# Designing an antibody Fv against NusB

The target is the transcription antitermination protein NusB: MANRHQARESVLETLYAWSSAQQDSGMIPELLASRLQHEERADQDESYLREAVYGITDHTDALDELIKTAVRGRSLRSVAQIEINVIRLAVWEMQNRLEIPYRVIINEALELTRDYAGEPPRGFINGVLDNLAKQLRPAEMKDKK

The starting Fv, numbered sequentially along each chain, is: VH: QVQLQESGPGLVKPSETLSLTCTVSGFSIDNYPLHWVRQAPGKGLEWLGVISLSGNTDYNTPFTSRLTISVDTSKNQFSLKLSSVTAADTAVYYCARGKMRFPDHWGQGTLVTVSS VL: EIVLTQSPDFQSVTPKEKVTITCRASQSVNNYLHWYQQKPDQSPKLLIKHAYTLQSGIPSRFSGSGSGTDFTLTINSLEAEDAATYYCQQGNSSPWTFGQGTKLEIK

Predicted starting complex, target first:
């Protein structure tokens, strides 16, 4: 499963570059090709990478509406692009990858945060994702083992 | 081919500001955390600081009041300013990219001498 | 801040032999321990990340092991181009710190 973590890194890098390109989805094939050809990630889950990038970028508005429900007292425009894209990936996983436990999704998001944004935003991201897990994984939240 | 190249004055007078630029190619600087590291002649490596994709900086403790790392994405460059330098700041300065917690690709380094 | 102490400071070694370099952290760094090679008059090069993961393009004769406070870099069959100074670096707790270095020379 080291391949899933590498694929998450590639998804995040693609989303961030896409955000920097004014969310021009015409850029996605080129940005994605760059991450598929990553020399150090030859064993990454390429099917996951493609599925997540298109799943997130095709449905960004819906993902952002969910995120807004958990980001009280802040505009999404005030959230750094790297942070919002970590949250988008995690929310997409909560919705679309039911085989991945929500605690794993949150832990992976926090590790990506440490590696791309640093320590300061981790508390914010943890709070947002914990709130959204209550909305998106209620059955899993009730099973407190 | 990932490349980073430091540039700036090789000689800086005491009490002045050391200013270096790192020009990169083979990647966009807004996709990676960016580091500065230095090495005094004959000594080991000393991490100076890093800037995140969100612009957050983390500076090594002795440098928190003197160090500024900044990014110019339009030029694919990032920079270091170290104020109030002394002879103790004489070193080879390296720029690097990587993750927040470790550099993975380094520039060639540039020697900066602090001397009257 | 976390102090990394390498051993030995210097080692003169024969080609084809196995070389072991250790790095001890003053407190646990989990697996956030990285190894770099610096040849004379060159910049450092990442060899191993996260204690044991080989960086792309690095020969398989290099390996890393350990966790927590005690780490080892191993060169399984030394080659002449491996003459360099080797540094460990921790990424567990800011500020990031390096060991003092281990210089390898070829006999």
């Amino acid at each position: 499963m080291a391949n899933r973590h590498q694929a998450r890194e590639s998804v995040l890098e693609t989303l961030y570059a896409w955000s920097s390109a004014q969310q021009d989805s015409g850029m996605i094939p080129e940005l994605l090709a760059s991450r598929l050809q990553h020399e150090e990630r030859a064993d990454q889950d390429e099917s996951y990478l493609r599925e997540a990038v298109y799943g997130i970028t095709d449905h960004t508005d819906a993902l952002d509406e969910l995120i807004k429900t958990a980001v009280r007292g802040r505009s999404l425009r005030s959230v750094a692009q790297i942070e919002i894209n970590v949250i988008r990936l995690a929310v997409w996983e909560m919705q679309n990858r039911l085989e991945i436990p929500y605690r794993v999704i949150i832990n992976e998001a926090l590790e990506l945060t440490r590696d791309y944004a640093g320590e300061p935003p981790r508390g914010f991201i943890n709070g947002v994702l914990d709130n959204l897990a209550k909305q998106l994984r209620p059955a899993e939240m009730k099973d407190k083992k | 081919q990932v490349q980073l190249q430091e540039s700036g004055p090789g000689l800086v007078k005491p009490s002045e500001t050391l200013s270096l630029t790192c020009t990169v190619s083979g990647f966009s600087i807004d996709n990676y955390p960016l580091h500065w590291v230095r090495q005094a002649p004959g000594k080991g490596l000393e991490w100076l600081g890093v800037i995140s994709l969100s612009g957050n900086t983390d500076y090594n403790t002795p440098f928190t009041s003197r160090l500024t790392i900044s990014v110019d994405t339009s030029k694919n460059q990032f920079s270091l300013k170290l104020s109030s330098v002394t002879a103790a700041d004489t070193a080879v300065y390296y720029c690097a990219r990587g993750k927040m917690r470790f550099p993975d690709h380094w520039g060639q380094g540039t020697l900066v001498t602090v001397s009257s | 801040e976390i102090v990394l102490t390498q051993s030995p400071d210097f080692q003169s070694v024969t080609p084809k032999e196995k070389v072991t370099i250790t790095c001890r952290a003053s407190q646990s760094v989990n697996n956030y321990l990285h190894w770099y090679q610096q040849k004379p008059d060159q910049s450092p090069k990442l060899l191993i990340k996260h204690a044991y993961t080989l960086q792309s393009g690095i020969p398989s004769r290099f390996s890393g092991s350990g966790s927590g406070t005690d780490f080892t870099l191993t060169i399984n069959s030394l080659e002449a181009e491996d003459a360099a100074t080797y540094y460990c670096q921790q990424g567990n707790s800011s500020p990031w710190t390096f060991g003092q270095g281990t210089k390898l020379e070829i006999k």

Every structure and every change in binding described here is a computed prediction, not a measurement.

## VH p.Ser54Arg

With VH p.Ser54Arg, the Fv is a far poorer predicted binder than the starting design, which serves as the baseline. The original serine, in CDR-H2, only grazes NusB Ala80, Ile82, Glu83 and Ala117. Arginine may be too long for this spot, but the variant has no reliable pose in which to check.

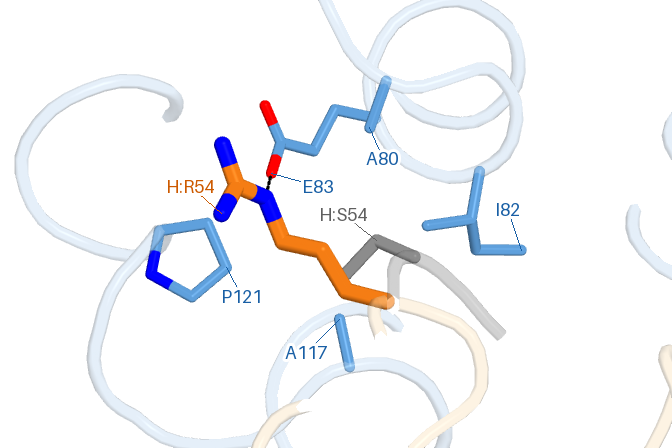
VH p.Ser54Arg, with the old side chain in gray, the new one in orange, and NusB residues including Ile82, Glu83 and Ala117 in blue. Throughout, dashed lines are the polar contacts of just the one model drawn; the text follows the consensus of the predictions, so the two can differ.

## VH p.Ser54Tyr

VH p.Ser54Tyr also gives a far poorer predicted binder, and the Fv cannot be placed with confidence. Tyrosine is uncharged, so the likeliest problem it shares with arginine is bulk. The baseline keeps its serine.

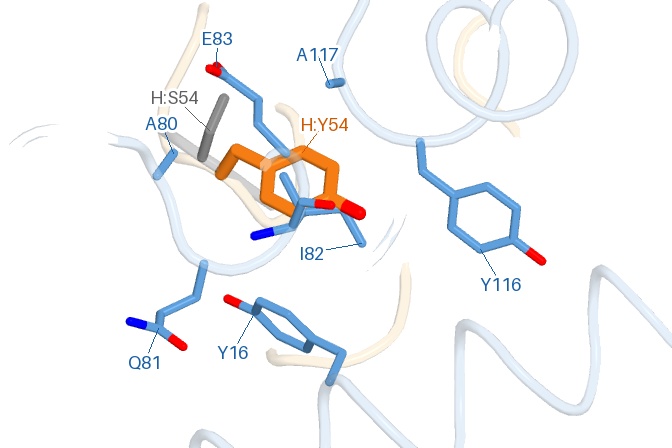
VH p.Ser54Tyr laid onto the baseline pose, near NusB Tyr16, Ile82, Glu83 and Ala117.

## VH p.Asn31Leu/p.Ser52Phe

The double replacement VH p.Asn31Leu/p.Ser52Phe makes a much poorer predicted binder and is dropped. In the baseline, VH Asn31 in CDR-H1 brushes NusB Tyr16, Ala17 and Tyr116, while VH Ser52 in CDR-H2 rests against NusB Ala117 and hydrogen-bonds to its backbone. Phenylalanine cannot make that bond, but with two replacements and no dependable pose, the cause stays open.

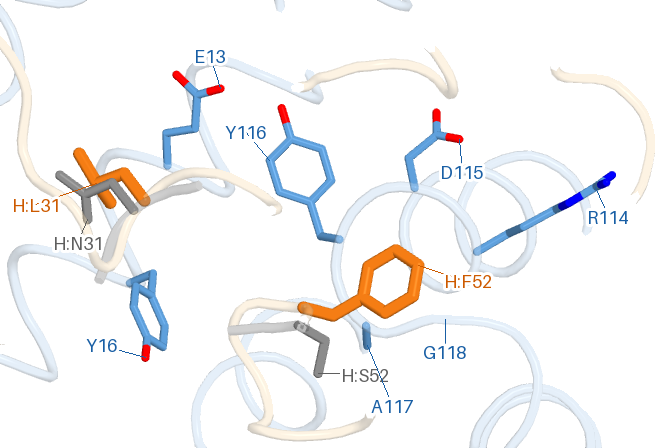
VH p.Asn31Leu/p.Ser52Phe with NusB Glu13, Tyr16, Tyr116 and Ala117.

## VH p.Asp30Ser/p.Asn31Leu

VH p.Asp30Ser/p.Asn31Leu yields a better predicted binder and becomes the baseline. Where asparagine made only glancing contact, VH Leu31 packs against the NusB helix at Glu13 and Ala17. Leucine plausibly suits the alanine methyl group and the hydrocarbon stem of the glutamate.

VH Ser30 gives up most of the aspartate's contact with NusB Tyr16, and elsewhere VH His105 gains a hydrogen bond to NusB Glu40. This variant alone cannot show which replacement helps.

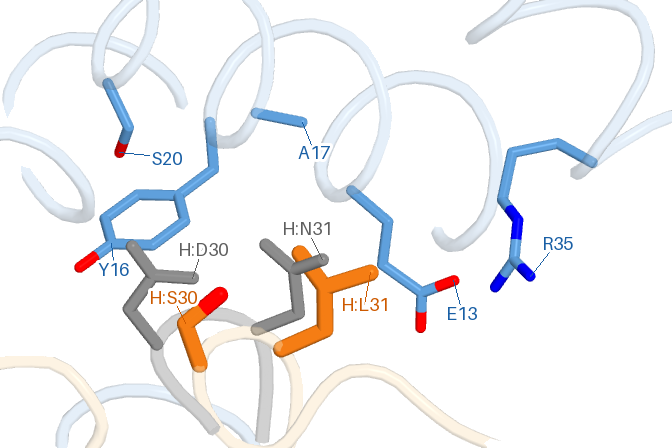
VH p.Asp30Ser/p.Asn31Leu beside NusB Glu13, Tyr16 and Ala17.

## VH p.Leu53Ser / VL p.Gln55Lys

Combining VH p.Leu53Ser with VL p.Gln55Lys produces a poorer predicted binder, so neither is kept. VH Leu53 in CDR-H2 nestles against NusB Tyr16, Ile82 and Tyr116. Serine hydrogen-bonds to the target backbone at Tyr116 but packs only against Ile82.

In CDR-L2, VL Lys55 turns a faint contact with NusB Glu40 into a salt bridge, while VH His105 loses its bond to that glutamate. The new polar contacts may not repay the lost packing against two aromatic rings, though either replacement could contribute.

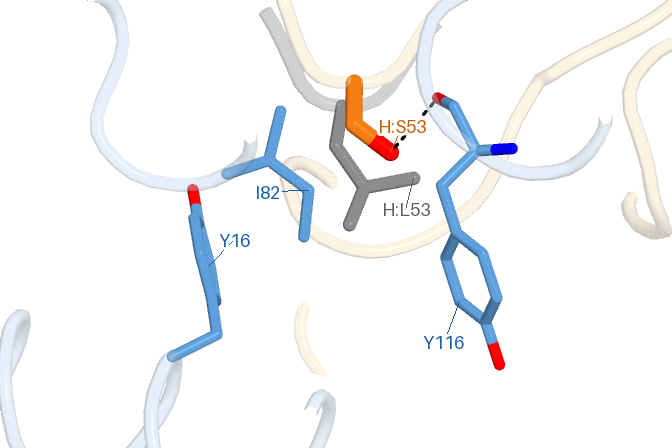
VH p.Leu53Ser among NusB Tyr16, Ile82 and Tyr116.

## VH p.Lys99Gly

The VH p.Lys99Gly variant is a far poorer predicted binder. In the baseline, this CDR-H3 lysine forms a salt bridge with NusB Glu9, hydrogen-bonds to Tyr116 and lies against Asp115 and Tyr116. Glycine has no side chain to do any of this, and no convincing pose emerges. The lysine stays, its contacts apparently outweighing any repulsion from nearby NusB Arg41.

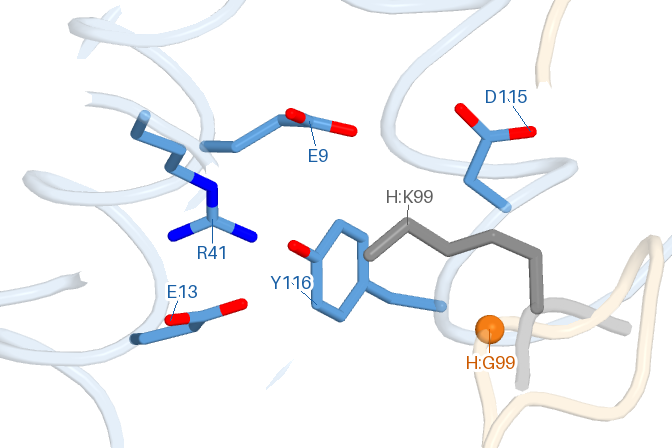
VH p.Lys99Gly with NusB Glu9, Arg41, Asp115 and Tyr116.

## VH p.Ser54Asn

With VH p.Ser54Asn, the Fv is a better predicted binder, and the replacement joins the baseline. Serine hardly reaches NusB Ala80 and Ile82, whereas asparagine packs against Ile82. Taken with the arginine and tyrosine variants, this suggests a small gap that accepts a modestly larger side chain but not a bulky one.

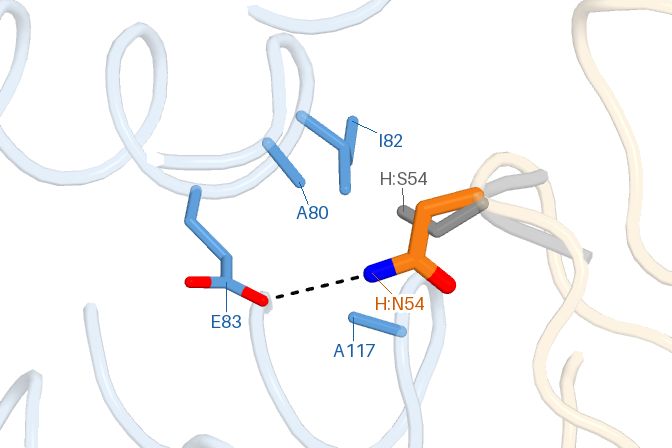
VH p.Ser54Asn near NusB Ala80, Ile82, Glu83 and Ala117.

## VH p.Leu31Gln/p.His105Gly

VH p.Leu31Gln/p.His105Gly results in a much poorer predicted binder and is set aside. VH Gln31 only skims the NusB Glu13 and Ala17 surface that leucine covered. In CDR-H3, VH Gly105 loses the histidine's hydrogen bond to NusB Glu40, and a salt bridge from VH Arg97 to the same glutamate disappears too. Two separate patches lose contacts at once, so their shares of the cost are unknown.

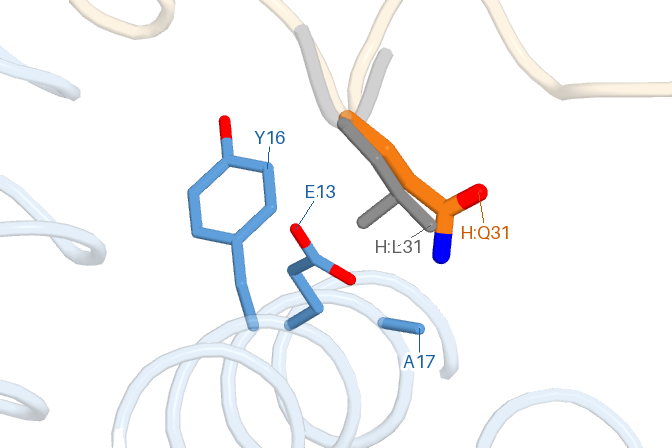
VH p.Leu31Gln beside NusB Glu13, Tyr16 and Ala17.

## VH p.Ser30Asp

Restoring the starting residue with VH p.Ser30Asp leaves predicted binding about the same, and the baseline retains serine. Either side chain makes only marginal contact with NusB Tyr16. This indifference suggests that VH Leu31 supplied the earlier gain when the two positions changed together.

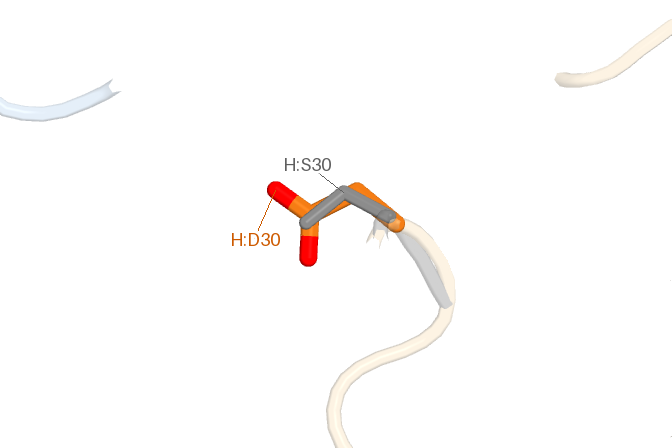
VH p.Ser30Asp, with no NusB residue close enough to be drawn.

## VH p.Ser52Tyr/p.Met100Ser

The variant carrying VH p.Ser52Tyr/p.Met100Ser is a far poorer predicted binder and is not kept. VH Met100 in CDR-H3 lies along NusB Arg114 through Gly118. Serine preserves the backbone hydrogen bond with NusB Asp115 and adds a bond to the Arg114 backbone, but its packing shrinks to Asp115 alone.

VH Tyr52 extends its position's contact from NusB Ala117 to Tyr116 and Gly118, while VH Lys99 and VH His105 lose their hydrogen bonds to the target. The ring may disturb the surrounding fit, the lost methionine packing may be costly, or both.

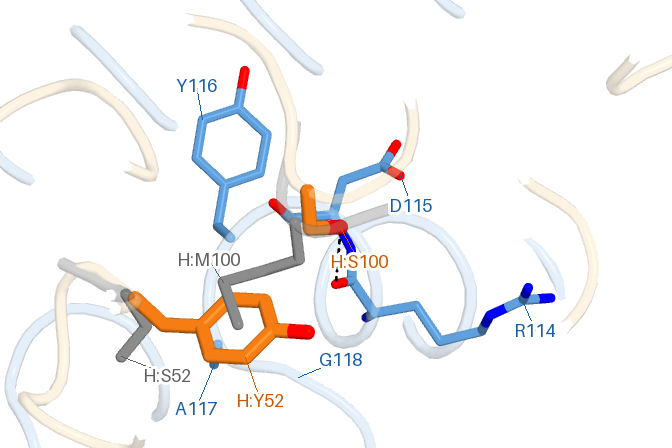
VH p.Ser52Tyr/p.Met100Ser along NusB Arg114 through Gly118.

## VH p.Leu53Trp/p.Asn54Tyr

VH p.Leu53Trp/p.Asn54Tyr makes the Fv a far poorer predicted binder, leaving the baseline unchanged. The leucine and asparagine both pack against NusB Ile82, and the leucine also meets Tyr16 and Tyr116. Two large rings probably overcrowd this patch, in keeping with the result for VH Tyr54 alone, although there is no trustworthy pose to confirm it.

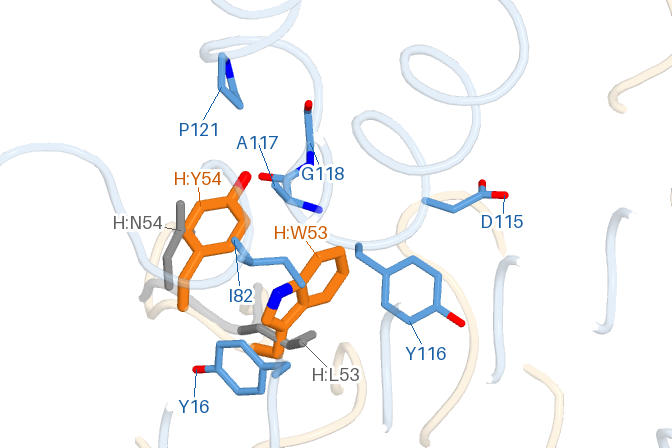
VH p.Leu53Trp/p.Asn54Tyr laid onto the baseline pose, near NusB Tyr16, Ile82 and Tyr116.

## VH p.Met100Ile/p.Arg101Ser

After VH p.Met100Ile/p.Arg101Ser, the Fv is about as good a predicted binder as before, and the baseline stands. VH Ile100 retains the backbone bond with NusB Asp115 and the packing from Asp115 through Gly118, losing only Arg114.

VH Ser101 makes no lasting contact, giving up the arginine's salt bridges with NusB Glu111 and Asp115. However, that arginine also sat against the positively charged NusB Arg114, which now hydrogen-bonds to the backbone of VL Gly91. Less repulsion and a new bond may offset the missing bridges.

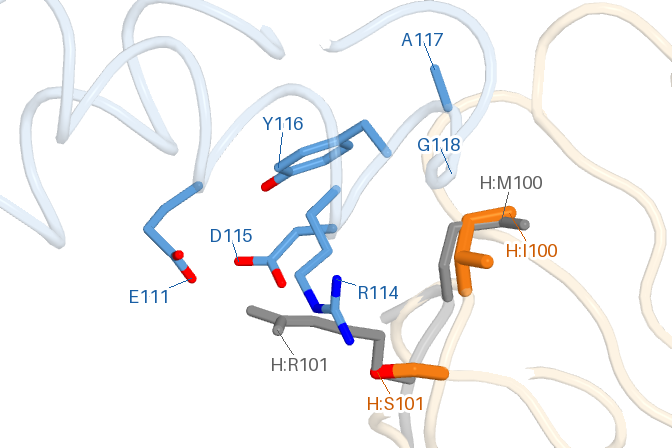
VH p.Met100Ile/p.Arg101Ser with NusB Glu111 and Arg114 through Gly118.

## VH p.Lys99Ile / VL p.Gln55Val

Pairing VH p.Lys99Ile with VL p.Gln55Val gives a much poorer predicted binder, and both are discarded. VH Ile99 still touches NusB Asp115 but cannot form the salt bridge with Glu9 or the hydrogen bond to Tyr116. NusB Glu40 loses both its hydrogen bond from VL Gln55 and its salt bridge with VH Arg97. Nonpolar side chains seem a poor match for this acidic region.

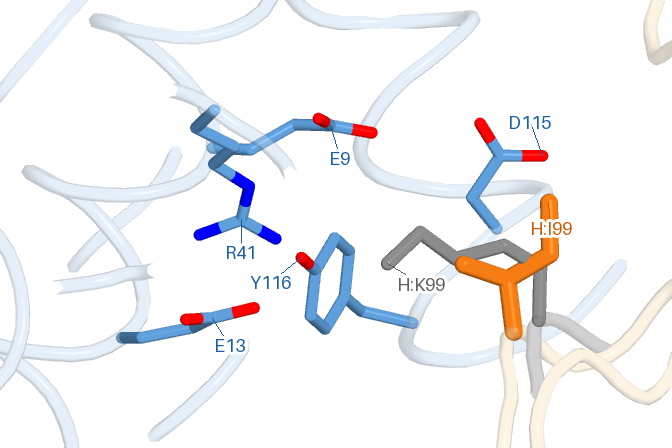
VH p.Lys99Ile with NusB Glu9, Glu13, Asp115 and Tyr116.

## VH p.Asn54Val/p.Lys99Ile

The VH p.Asn54Val/p.Lys99Ile variant is likewise a far poorer predicted binder and is dropped. The Fv shifts on the target, leaving VH Ile99 in loose contact with NusB Glu9, His38, Glu40 and Arg41. VH Val54 packs against NusB Tyr16 as well as Ile82, but VH Leu31 loses its packing with NusB Glu13, as does VH Ser52 with NusB Ala117. Given the earlier glycine variant, losing the lysine is the likeliest cause, and valine's own effect remains unclear.

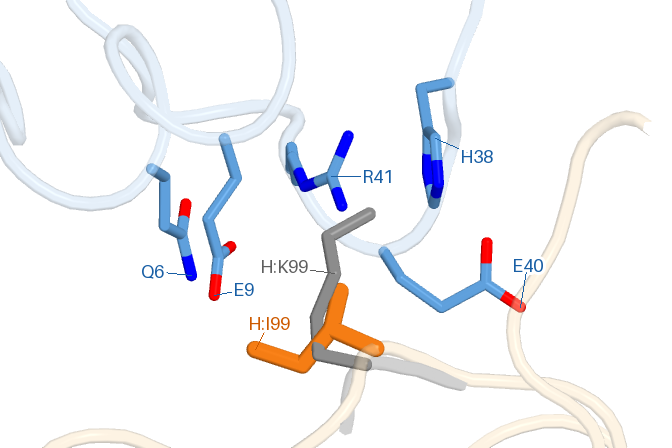
VH p.Lys99Ile with the baseline laid onto the new pose, near NusB Glu9, His38, Glu40 and Arg41.

## VH p.Ser30Val/p.Met100Tyr

VH p.Ser30Val/p.Met100Tyr leads to a poorer predicted binder, so the baseline holds. VH Val30, like serine, scarcely meets NusB Tyr16. VH Tyr100 keeps the backbone bond with NusB Asp115 but lacks methionine's packing against Arg114 and Tyr116. A rigid ring may follow this surface less well than an aliphatic chain, though the two replacements are not tested separately.

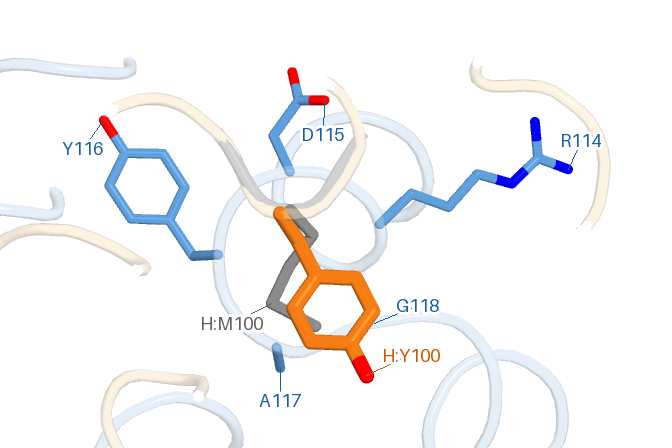
VH p.Met100Tyr along NusB Arg114 through Gly118.

## VH p.Met100Val/p.Arg101Ser

With VH p.Met100Val/p.Arg101Ser, the Fv is a better predicted binder, and both replacements are carried forward. VH Val100 keeps the backbone bond with NusB Asp115 and packs from Asp115 through Gly118. VH Ser101 just brushes NusB Arg114, shedding both the arginine's salt bridges and its like-charge contact.

This variant differs from the earlier isoleucine and serine pair by only one methylene group. The smaller valine may let CDR-H2 settle closer, since VH Ser52 and VH Leu53 gain hydrogen bonds to the NusB backbone at Ala117 and Tyr116, respectively, and VH Asn54 now packs against NusB Ala117.

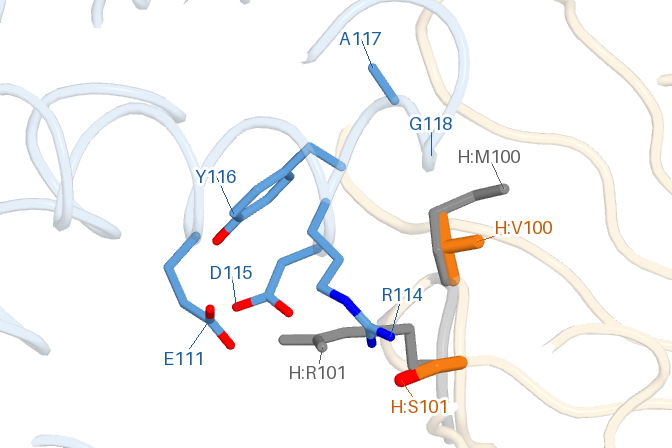
VH p.Met100Val/p.Arg101Ser with NusB Glu111 and Arg114 through Gly118.

## VH p.Asp30Ser/p.Asn31Leu/p.Ser54Asn/p.Met100Val/p.Arg101Ser

The best design overall carries these five VH replacements with an unchanged VL. It is a far better predicted binder than the start, and its interface is modelled with confidence.

Its sequence is: VH: QVQLQESGPGLVKPSETLSLTCTVSGFSISLYPLHWVRQAPGKGLEWLGVISLNGNTDYNTPFTSRLTISVDTSKNQFSLKLSSVTAADTAVYYCARGKVSFPDHWGQGTLVTVSS VL: EIVLTQSPDFQSVTPKEKVTITCRASQSVNNYLHWYQQKPDQSPKLLIKHAYTLQSGIPSRFSGSGSGTDFTLTINSLEAEDAATYYCQQGNSSPWTFGQGTKLEIK

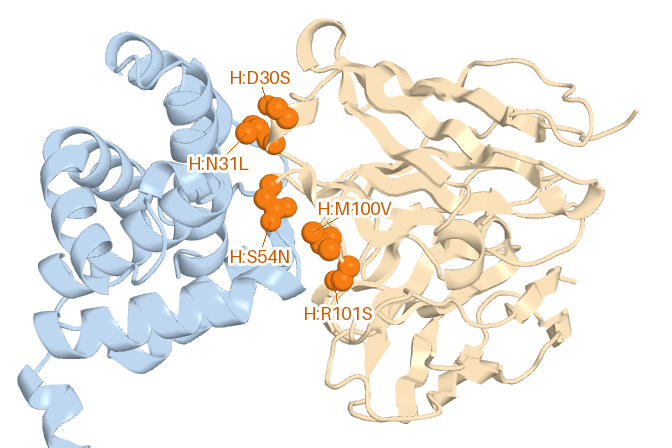
The whole final complex, with NusB in pale blue, the Fv in pale orange and the side chains that differ from the start as orange spheres.

## What NusB wants from a binder

The predictions favor a close fit around NusB Arg114 through Gly118 and the neighboring Tyr16 and Ile82. Aliphatic side chains supply much of it: leucine at VH 53 and a compact valine at VH 100, paired with serine at VH 101. Leucine at VH 31 extends the packing to NusB Glu13. Small polar residues complete the patch, with VH Ser52 bonding to the target backbone and VH Asn54 to NusB Glu83 in the final model.

The charged parts of the target call for polar partners. The clearest preference is lysine at VH 99, facing NusB Glu9 and Tyr116. VH Arg97 and VH His105 engage NusB Glu40, while VL Tyr32 bonds to NusB Glu111 and the backbones of VL Gly91 and Asn92 hold NusB Arg114, though these contacts are not tested individually. VH 30 accepts serine or aspartate about equally.

The predictions argue most directly against removing VH Lys99 or placing a bulky residue at VH 54. Variants with aromatic rings at VH 52, 53 or 100 also fare poorly, always alongside another replacement. Salt bridges alone are an unreliable guide here, and the models favor keeping the snug packing and backbone hydrogen bonds around NusB Tyr116.